Designing a nanobody against a HigA family antidote protein

The target is a bacterial addiction module antidote protein of the HigA family: MEISTSFNPGEILREEFLRPLGLSPGALAKAMGVPRTRVARIAAETTGITADTALRLSKALGTSTQLWLNLQNRFDVETAERAIGKELAKITRVTDTA

The starting nanobody, numbered sequentially rather than by an antibody scheme, is: QVQLVESGGALVQPGGSLRLSCAASGFTSSILTVRWYRQAPGKEREWVAGILLSVGSTSYEDSVEGRFTISRDDARNTVYLQMNSLKPEDTAVYYCAALFVTPNDPAYRYWGQGTQVTVSS

Modelled complex:
């Protein structure tokens, strides 16, 4: 059984909400009270989701705020792990030296 | 343990119909969306259709709109893909995928094993 666990939050917004709802980035931005370019950039996967954006998405789409924050956190952690994995391997737990 | 099982794939003649099933089991989370994909030999897996279960909104890839319809049976945790007016170019392995969300964990997308649809004279 195949499981996918890493998503750009913009993919989820675009493919799982905007497409099925027939909703343009501009229409969602209007409902959220933000500029069209904010939503368009998130849906294009060029900008992450901030707490401000997550709150607005949750109200406009009827989701929890935590859905968006969890997607963003996982994406950020996995991106960072790819960038600094070798440095992480060098870090020793401070309690291991006591 | 989460499982998705597709069924209903068969050999049919052009113009025929099939109904695929995607049955979900072994989970304690809510399914947010179900999506159908297909993969023809030598091609990349492509999105075919999806449903946002909270409101029942559906969407379809242009080449199947009007011919394919998603429906669901919440009592059985099953989503269906009704495929009408089938064409040889619809020949592919069809996969369902479900996006699960939980309050405490990141979202997960689970994939079924696939079911073969063949449209041939």
């Amino acid at each position: 059984m195949e499981i996918s666990t890493s998503f750009n939050p913009g993919e989820i917004l675009r493919e799982e909400f905007l497409r099925p709802l027939g909703l343009s980035p501009g229409a969602l931005a209007k409902a959220m009270g933000v500029p069209r370019t904010r939503v368009a950039r998130i849906a294009a996967e060029t900008t992450g989701i901030t707490a401000d954006t997550a709150l607005r998405l949750s109200k406009a789409l009827g989701t929890s705020t935590q859905l968006w924050l969890n997607l963003q956190n996982r994406f950020d952690v996995e991106t960072a792990e790819r960038a600094i994995g070798k440095e992480l391997a060098k870090i020793t737990r401070v309690t291991d030296t006591a | 343990q989460v499982q998705l099982v597709e069924s209903g794939g068969a050999l049919v003649q052009p113009g025929g119909s099939l109904r695929l099933s995607c049955a979900a089991s072994g989970f304690t989370s809510s399914i947010l969306t179900v999506r159908w994909y297909r993969q023809a030999p030598g091609k990349e897996r492509e999105w075919v259709a999806g449903i946002l279960l909270s409101v029942g909104s559906t969407s379809y890839e242009d080449s199947v709109e009007g011919r394919f319809t998603i429906s669901r049976d919440d009592a059985r945790n099953t989503v269906y893909l009704q495929m009408n007016s089938l064409k040889p170019e619809d020949t592919a392995v069809y996969y369902c995928a479900a996006l699960f969300v939980t309050p405490n964990d990141p979202a997960y997308r689970y994939w079924g094993q696939g079911t073969q649809v063949t449209v041939s004279s």

All structures and binding effects described here are predicted by computation, and none has been measured.

Trial 1. The starting design is the first reference for comparison. Its Pro103, in CDR3, only grazes target Gln66 and Asn70. What follows from mutating proline 103 to serine?

Prediction: Binding is predicted to be reduced, so proline stays. The variant cannot be placed reliably on the target, leaving its contacts unknown. Proline restricts the backbone, and serine may loosen the loop.

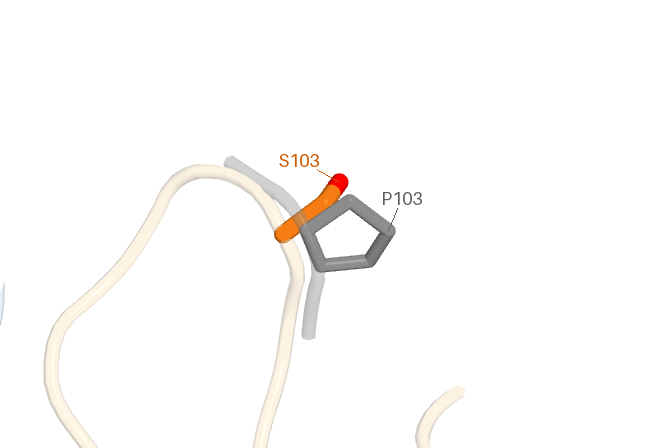
Proline 103 to serine, with the old side chain gray and the new one orange; target residues, blue in the close-ups, are too distant to appear here. These views use one predicted model apiece and draw its polar contacts as dashes; the text goes by what most predictions agree on, which may be fewer bonds.

Trial 2. Phe100, in the nanobody's CDR3, has no consistent contact with the target. Does changing phenylalanine 100 to valine matter?

Prediction: Predicted binding is improved, and this variant becomes the reference. Val100 has no regular partner either, so contacts do not explain the gain. Possibly its branched side chain favors an extended backbone that positions the neighboring residues.

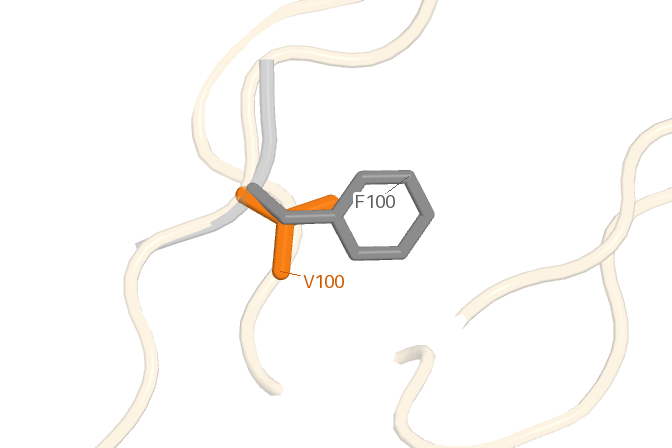
Phenylalanine 100 to valine, with no target residue near enough to draw.

Trial 3. Arg35 in CDR1 forms salt bridges with target Glu15 and Glu16, hydrogen bonds to the Glu15 backbone and rests against Glu16. What does arginine 35 to lysine do?

Prediction: The mutation reduces predicted binding and is dropped. Lys35 keeps only the salt bridge to Glu16. Its charge is the same, but its amine probably cannot span neighboring groups as arginine's broad guanidinium does.

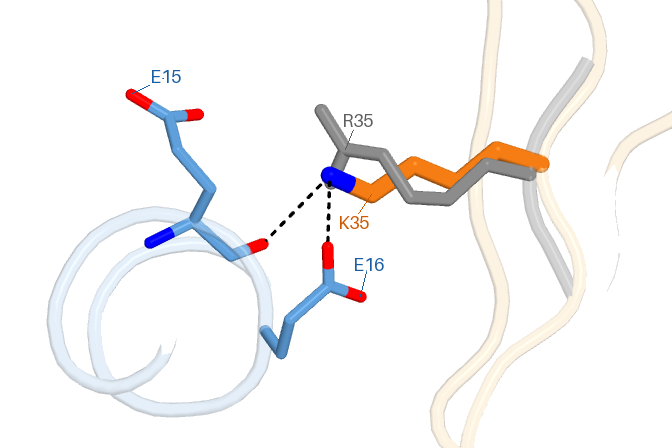
Arginine 35 to lysine, beside target Glu15 and Glu16.

Trial 4. Thr33, also in CDR1, lies against target Glu16 and hydrogen bonds to it. How does threonine 33 to tyrosine fare?

Prediction: Predicted binding is greatly reduced, and threonine stays. No dependable complex emerges. Tyrosine also has a hydroxyl, but carries it beyond a bulky ring, probably too far out to make the same bond.

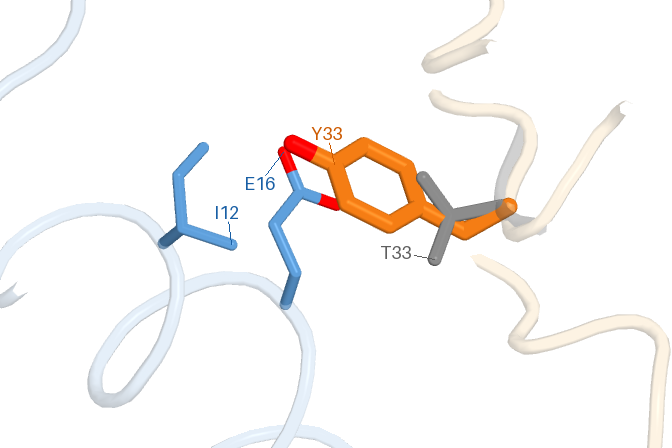
Threonine 33 to tyrosine, laid onto the earlier design's pose, with target Ile12 and Glu16.

Trial 5. Tyr108 in CDR3 leans on Ile3 and Thr5 in the target's N-terminal segment. What is the effect of tyrosine 108 to tryptophan?

Prediction: There is a large reduction in predicted binding, so the reference stands. The variant's placement is uncertain. This site may need tyrosine's particular outline or its hydroxyl, which another aromatic residue need not supply.

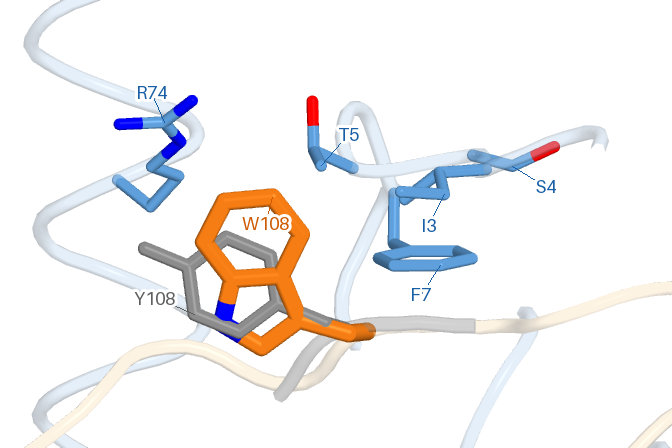
Tyrosine 108 to tryptophan, among target Ile3, Ser4, Thr5, Phe7 and Arg74.

Trial 6. Ser59 in CDR2 sits against Arg19 and Pro20, in a helical part of the target. What happens on changing serine 59 to threonine?

Prediction: Serine is kept, because predicted binding is sharply reduced. The modelled complex is too uncertain to read. Threonine retains a hydroxyl and adds only a methyl group, which suggests that the position is sensitive to exact shape.

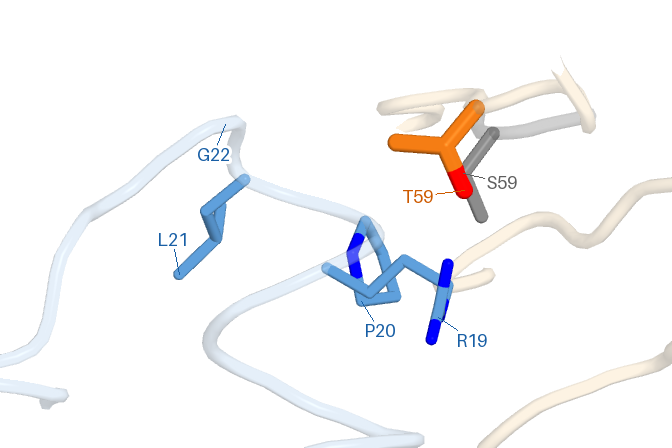
Serine 59 to threonine, near target Arg19, Pro20, Leu21 and Gly22.

Trial 7. At that same contact with target Arg19 and Pro20, what about serine 59 to asparagine?

Prediction: This too greatly reduces predicted binding and is set aside. No clear binding arrangement is found. Being polar is apparently not enough, and the longer amide may not fit where serine does.

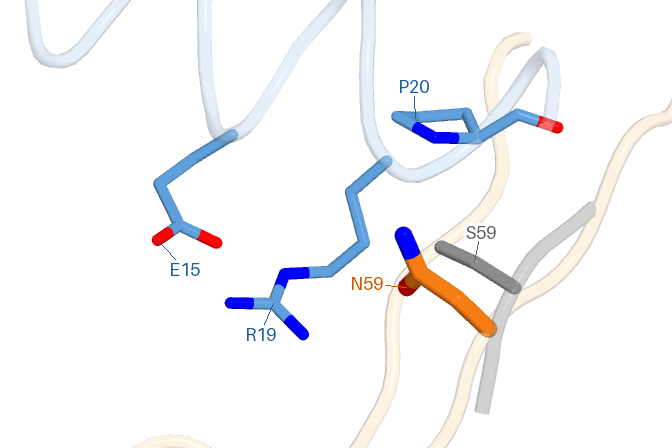
Serine 59 to asparagine, near target Glu15, Arg19 and Pro20.

Trial 8. In the reference, Leu32 of CDR1 just brushes target Leu67. How does the design respond to leucine 32 to asparagine?

Prediction: Computed binding is strongly reduced, and leucine remains. The new contacts cannot be trusted, and the light old one hardly explains the loss. In the starting design, however, Leu32 meets target Phe17, so a polar amide may be poorly suited to this hydrophobic neighborhood.

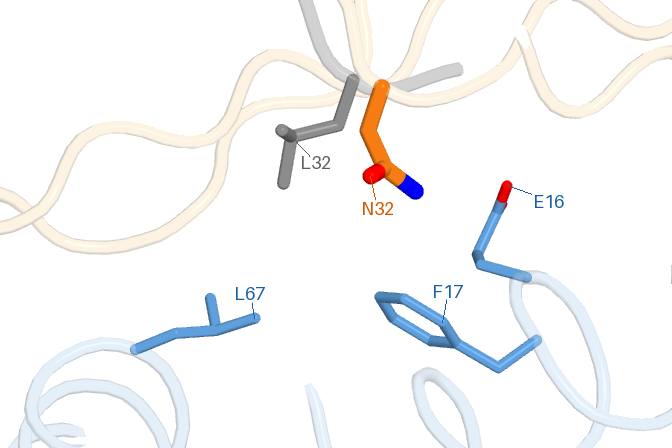
Leucine 32 to asparagine, with target Glu16, Phe17 and Leu67.

Trial 9. Arg109 in CDR3 lies against target Phe7, forms a salt bridge with Glu16 and shares a backbone hydrogen bond with Ser4. What comes of arginine 109 to tyrosine?

Prediction: Predicted binding is much reduced, so arginine is retained. The variant has no well-defined position on the target. Tyrosine could in principle meet Phe7, but it has no positive charge for Glu16, a likely source of the loss.

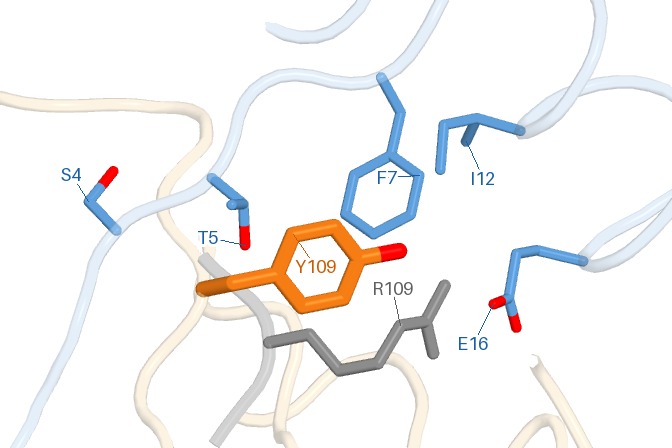
Arginine 109 to tyrosine, among target Ser4, Thr5, Phe7, Ile12 and Glu16.

Trial 10. The next CDR3 residue, Tyr110, rests on target Ile3. What does tyrosine 110 to alanine change?

Prediction: Predicted binding is reduced, and the mutation is not kept. Ala110 only skims target Glu2 and Ile3, and the nanobody's Tyr108 loses its contact with target Thr5. The ring at 110 probably helps hold the target's N-terminal segment along CDR3, so its removal is felt nearby.

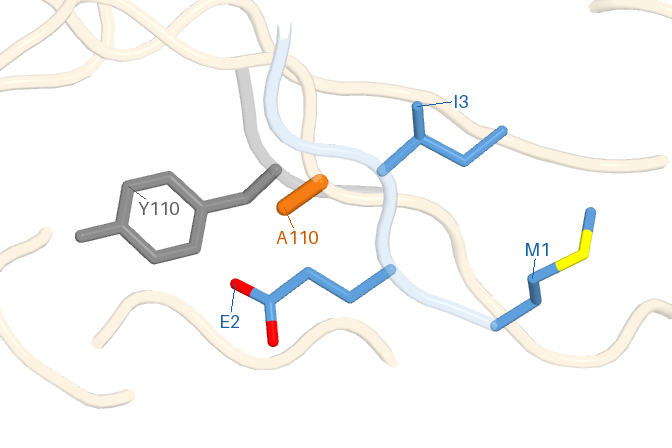
Tyrosine 110 to alanine, beside target Met1, Glu2 and Ile3.

Trial 11. The nanobody's Arg35 pairs with target Glu15 and Glu16. What results from arginine 35 to phenylalanine?

Prediction: Binding is predicted to be greatly reduced, and Arg35 stays. No reliable structure results. Lysine preserves the charge and costs less, which suggests that these acidic residues need a positive partner that a nonpolar ring cannot provide.

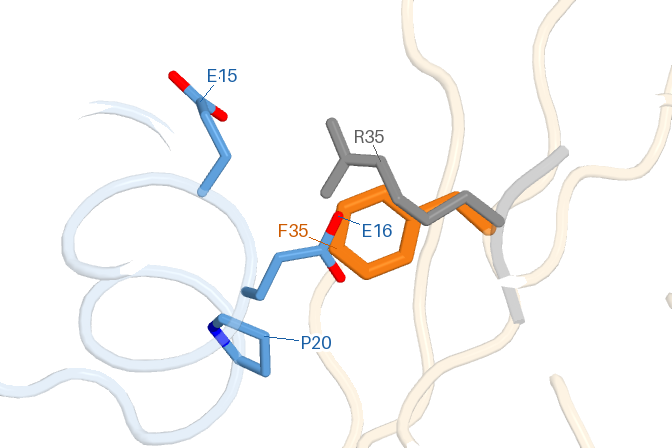
Arginine 35 to phenylalanine, with target Glu15, Glu16 and Pro20.

Trial 12. Arg109 of the nanobody contacts target Ser4, Phe7 and Glu16. How does arginine 109 to valine compare?

Prediction: The reference holds, as predicted binding is severely reduced. Valine's contacts cannot be assigned. With both a large and a small neutral replacement faring poorly, the position seems to depend on arginine's combination of reach and charge.

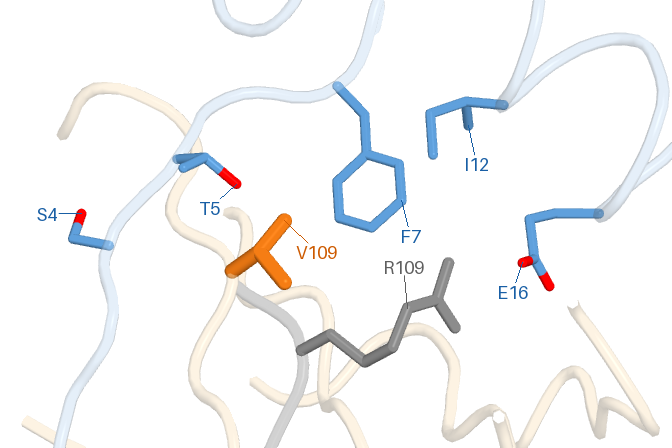
Arginine 109 to valine, among target Ser4, Thr5, Phe7, Ile12 and Glu16.

Trial 13. Leu99 in CDR3 nestles against target Phe7, Ile12 and Glu16. What is the outcome of leucine 99 to isoleucine?

Prediction: Predicted binding is greatly reduced, so leucine stays. How the variant would sit is unclear. The two residues are equal in size, but isoleucine branches closer to the backbone, which may spoil a snug fit against this largely hydrophobic patch.

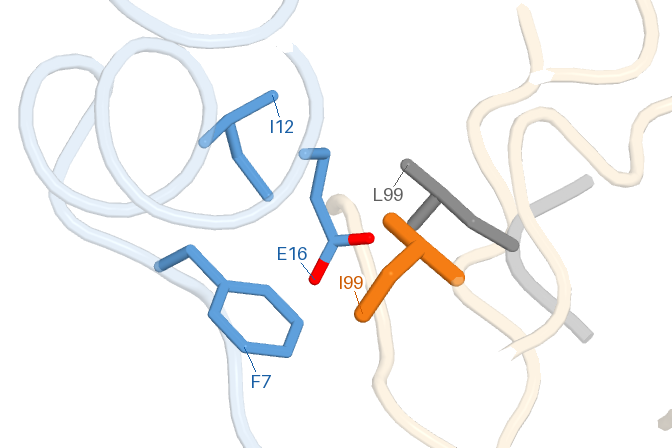
Leucine 99 to isoleucine, beside target Phe7, Ile12 and Glu16.

Trial 14. Ser57 in CDR2 touches target Pro20 and Leu21. What does serine 57 to alanine do?

Prediction: It improves predicted binding, and Ala57 joins Val100 in the reference. Alanine keeps the contact with Pro20 but not Leu21. Elsewhere, the nanobody's Arg35 loses its salt bridge to target Glu15, Leu52 its contact with Pro20, and Leu99 its contact with Glu16. These losses do not explain a gain. One possibility is that alanine avoids the cost of stripping water from a hydroxyl beside a nonpolar surface.

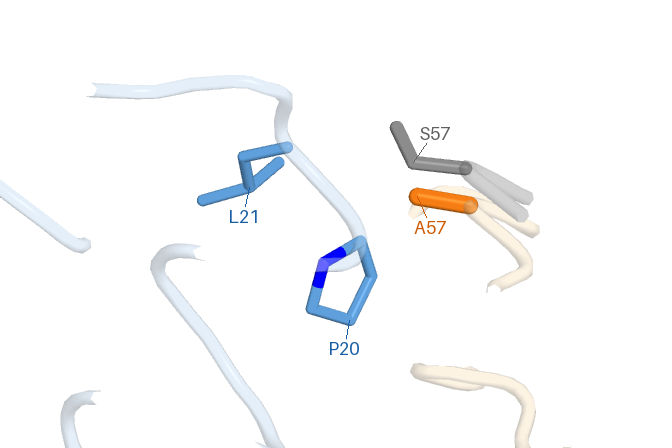
Serine 57 to alanine, beside target Pro20 and Leu21.

Trial 15. In the new reference, Ser59 still meets target Arg19 and Pro20. What follows from serine 59 to glycine?

Prediction: Predicted binding is steeply reduced, and glycine is discarded. The complex is poorly defined. Crowding cannot be the whole story at this position, since removing the side chain also hurts, perhaps through lost contact or a more flexible backbone.

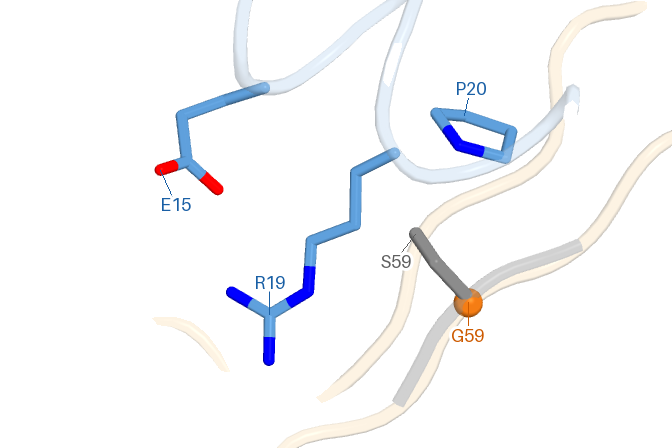
Serine 59 to glycine, laid onto the earlier design's pose, with target Glu15, Arg19 and Pro20.

Trial 16. The nanobody's Tyr108 still lies on target Ile3 and Thr5. How does tyrosine 108 to arginine fare?

Prediction: Tyrosine stays, since predicted binding is greatly reduced. No trustworthy contacts are available. Arginine gives up the ring and may bring a like charge near target Arg74. Together with the tryptophan result, this points to a specific need for tyrosine's shape.

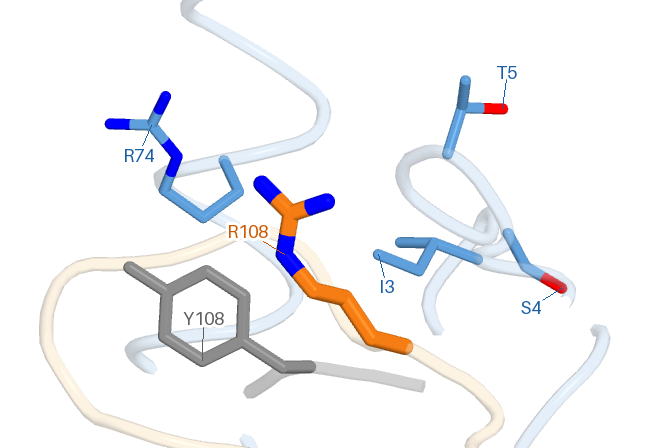
Tyrosine 108 to arginine, among target Ile3, Ser4, Thr5 and Arg74.

Trial 17. Back in CDR2, where Ser59 abuts target Arg19 and Pro20, what is the effect of serine 59 to methionine?

Prediction: Again predicted binding is heavily reduced, and the reference stands. The variant finds no convincing placement. Branched, longer polar, absent and hydrophobic side chains all do poorly here, suggesting that serine's small size and hydroxyl are needed together.

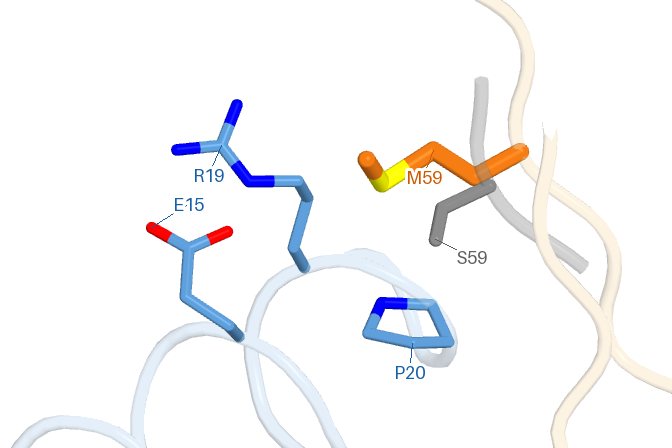
Serine 59 to methionine, near target Glu15, Arg19 and Pro20.

Trial 18. Pro106 in CDR3 rests against Arg74 on a target helix. What happens with proline 106 to leucine?

Prediction: Predicted binding is greatly improved, and the mutation is kept. Leu106 lies against target Asn70. The nanobody's Leu52 regains target Pro20, and its Arg35 recovers the salt bridge to target Glu15, though it also comes near the like charge of Arg19. In this design, the backbones of CDR3's Asn104 and Asp105 hydrogen bond to target Asn70, and that of Ala107 to target Arg74. Releasing proline's constraint may let the loop settle along the helix, with leucine supplying a larger contact surface.

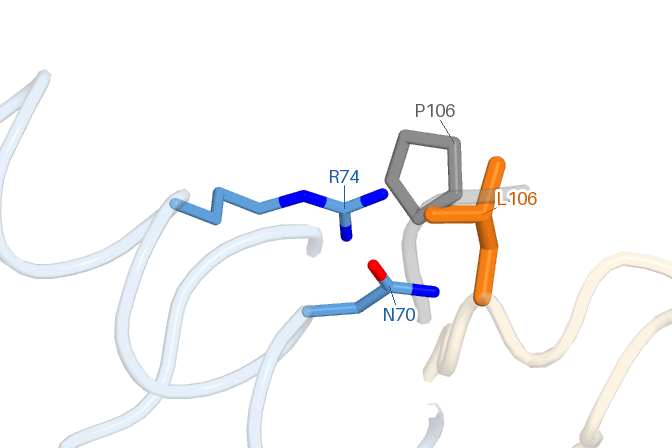
Proline 106 to leucine, beside target Asn70 and Arg74.

The best design overall combines serine 57 to alanine, phenylalanine 100 to valine and proline 106 to leucine. Its predicted binding is greatly improved over the start, and its interface is modelled with confidence.

Its sequence is: QVQLVESGGALVQPGGSLRLSCAASGFTSSILTVRWYRQAPGKEREWVAGILLSVGATSYEDSVEGRFTISRDDARNTVYLQMNSLKPEDTAVYYCAALVVTPNDLAYRYWGQGTQVTVSS

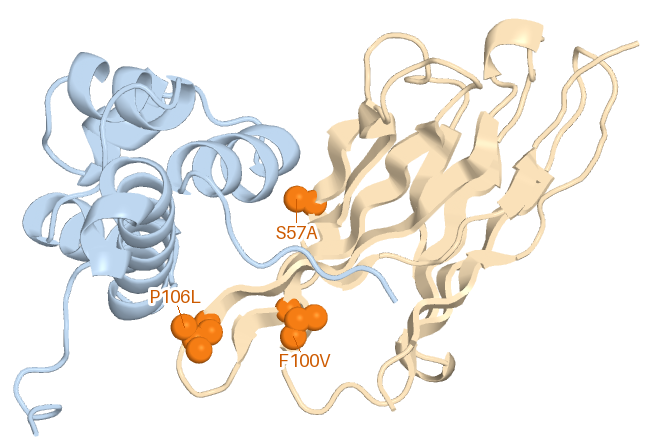
The whole final complex, with the target pale blue, the nanobody pale orange and the side chains that differ from the start as orange spheres.

For this target, the predictions favor a binder that meets the acidic helix face of Glu11, Glu15 and Glu16 with arginines at 35 and 109, supported by a compact hydrogen-bonding threonine at 33. They favor leucine at 99 against target Phe7 and Ile12, and leucine at 32 against Phe17. Around target Arg19, Pro20 and Leu21, they prefer small residues, alanine at 57 and specifically serine at 59.

The target's N-terminal segment is best served by tyrosines at 108 and 110, alongside backbone hydrogen bonds from the binder's Arg109 and framework Trp111, the latter untested by mutation. Elsewhere in CDR3, the predictions favor valine at 100, proline at 103 and leucine at 106, facing target Asn70. They argue against removing the positive charges, adding bulk at 33, making 32 polar or trimming 110. Even conservative swaps at 35, 59, 99 and 108 reduce predicted binding, so side-chain shape appears to matter there as well as chemical class.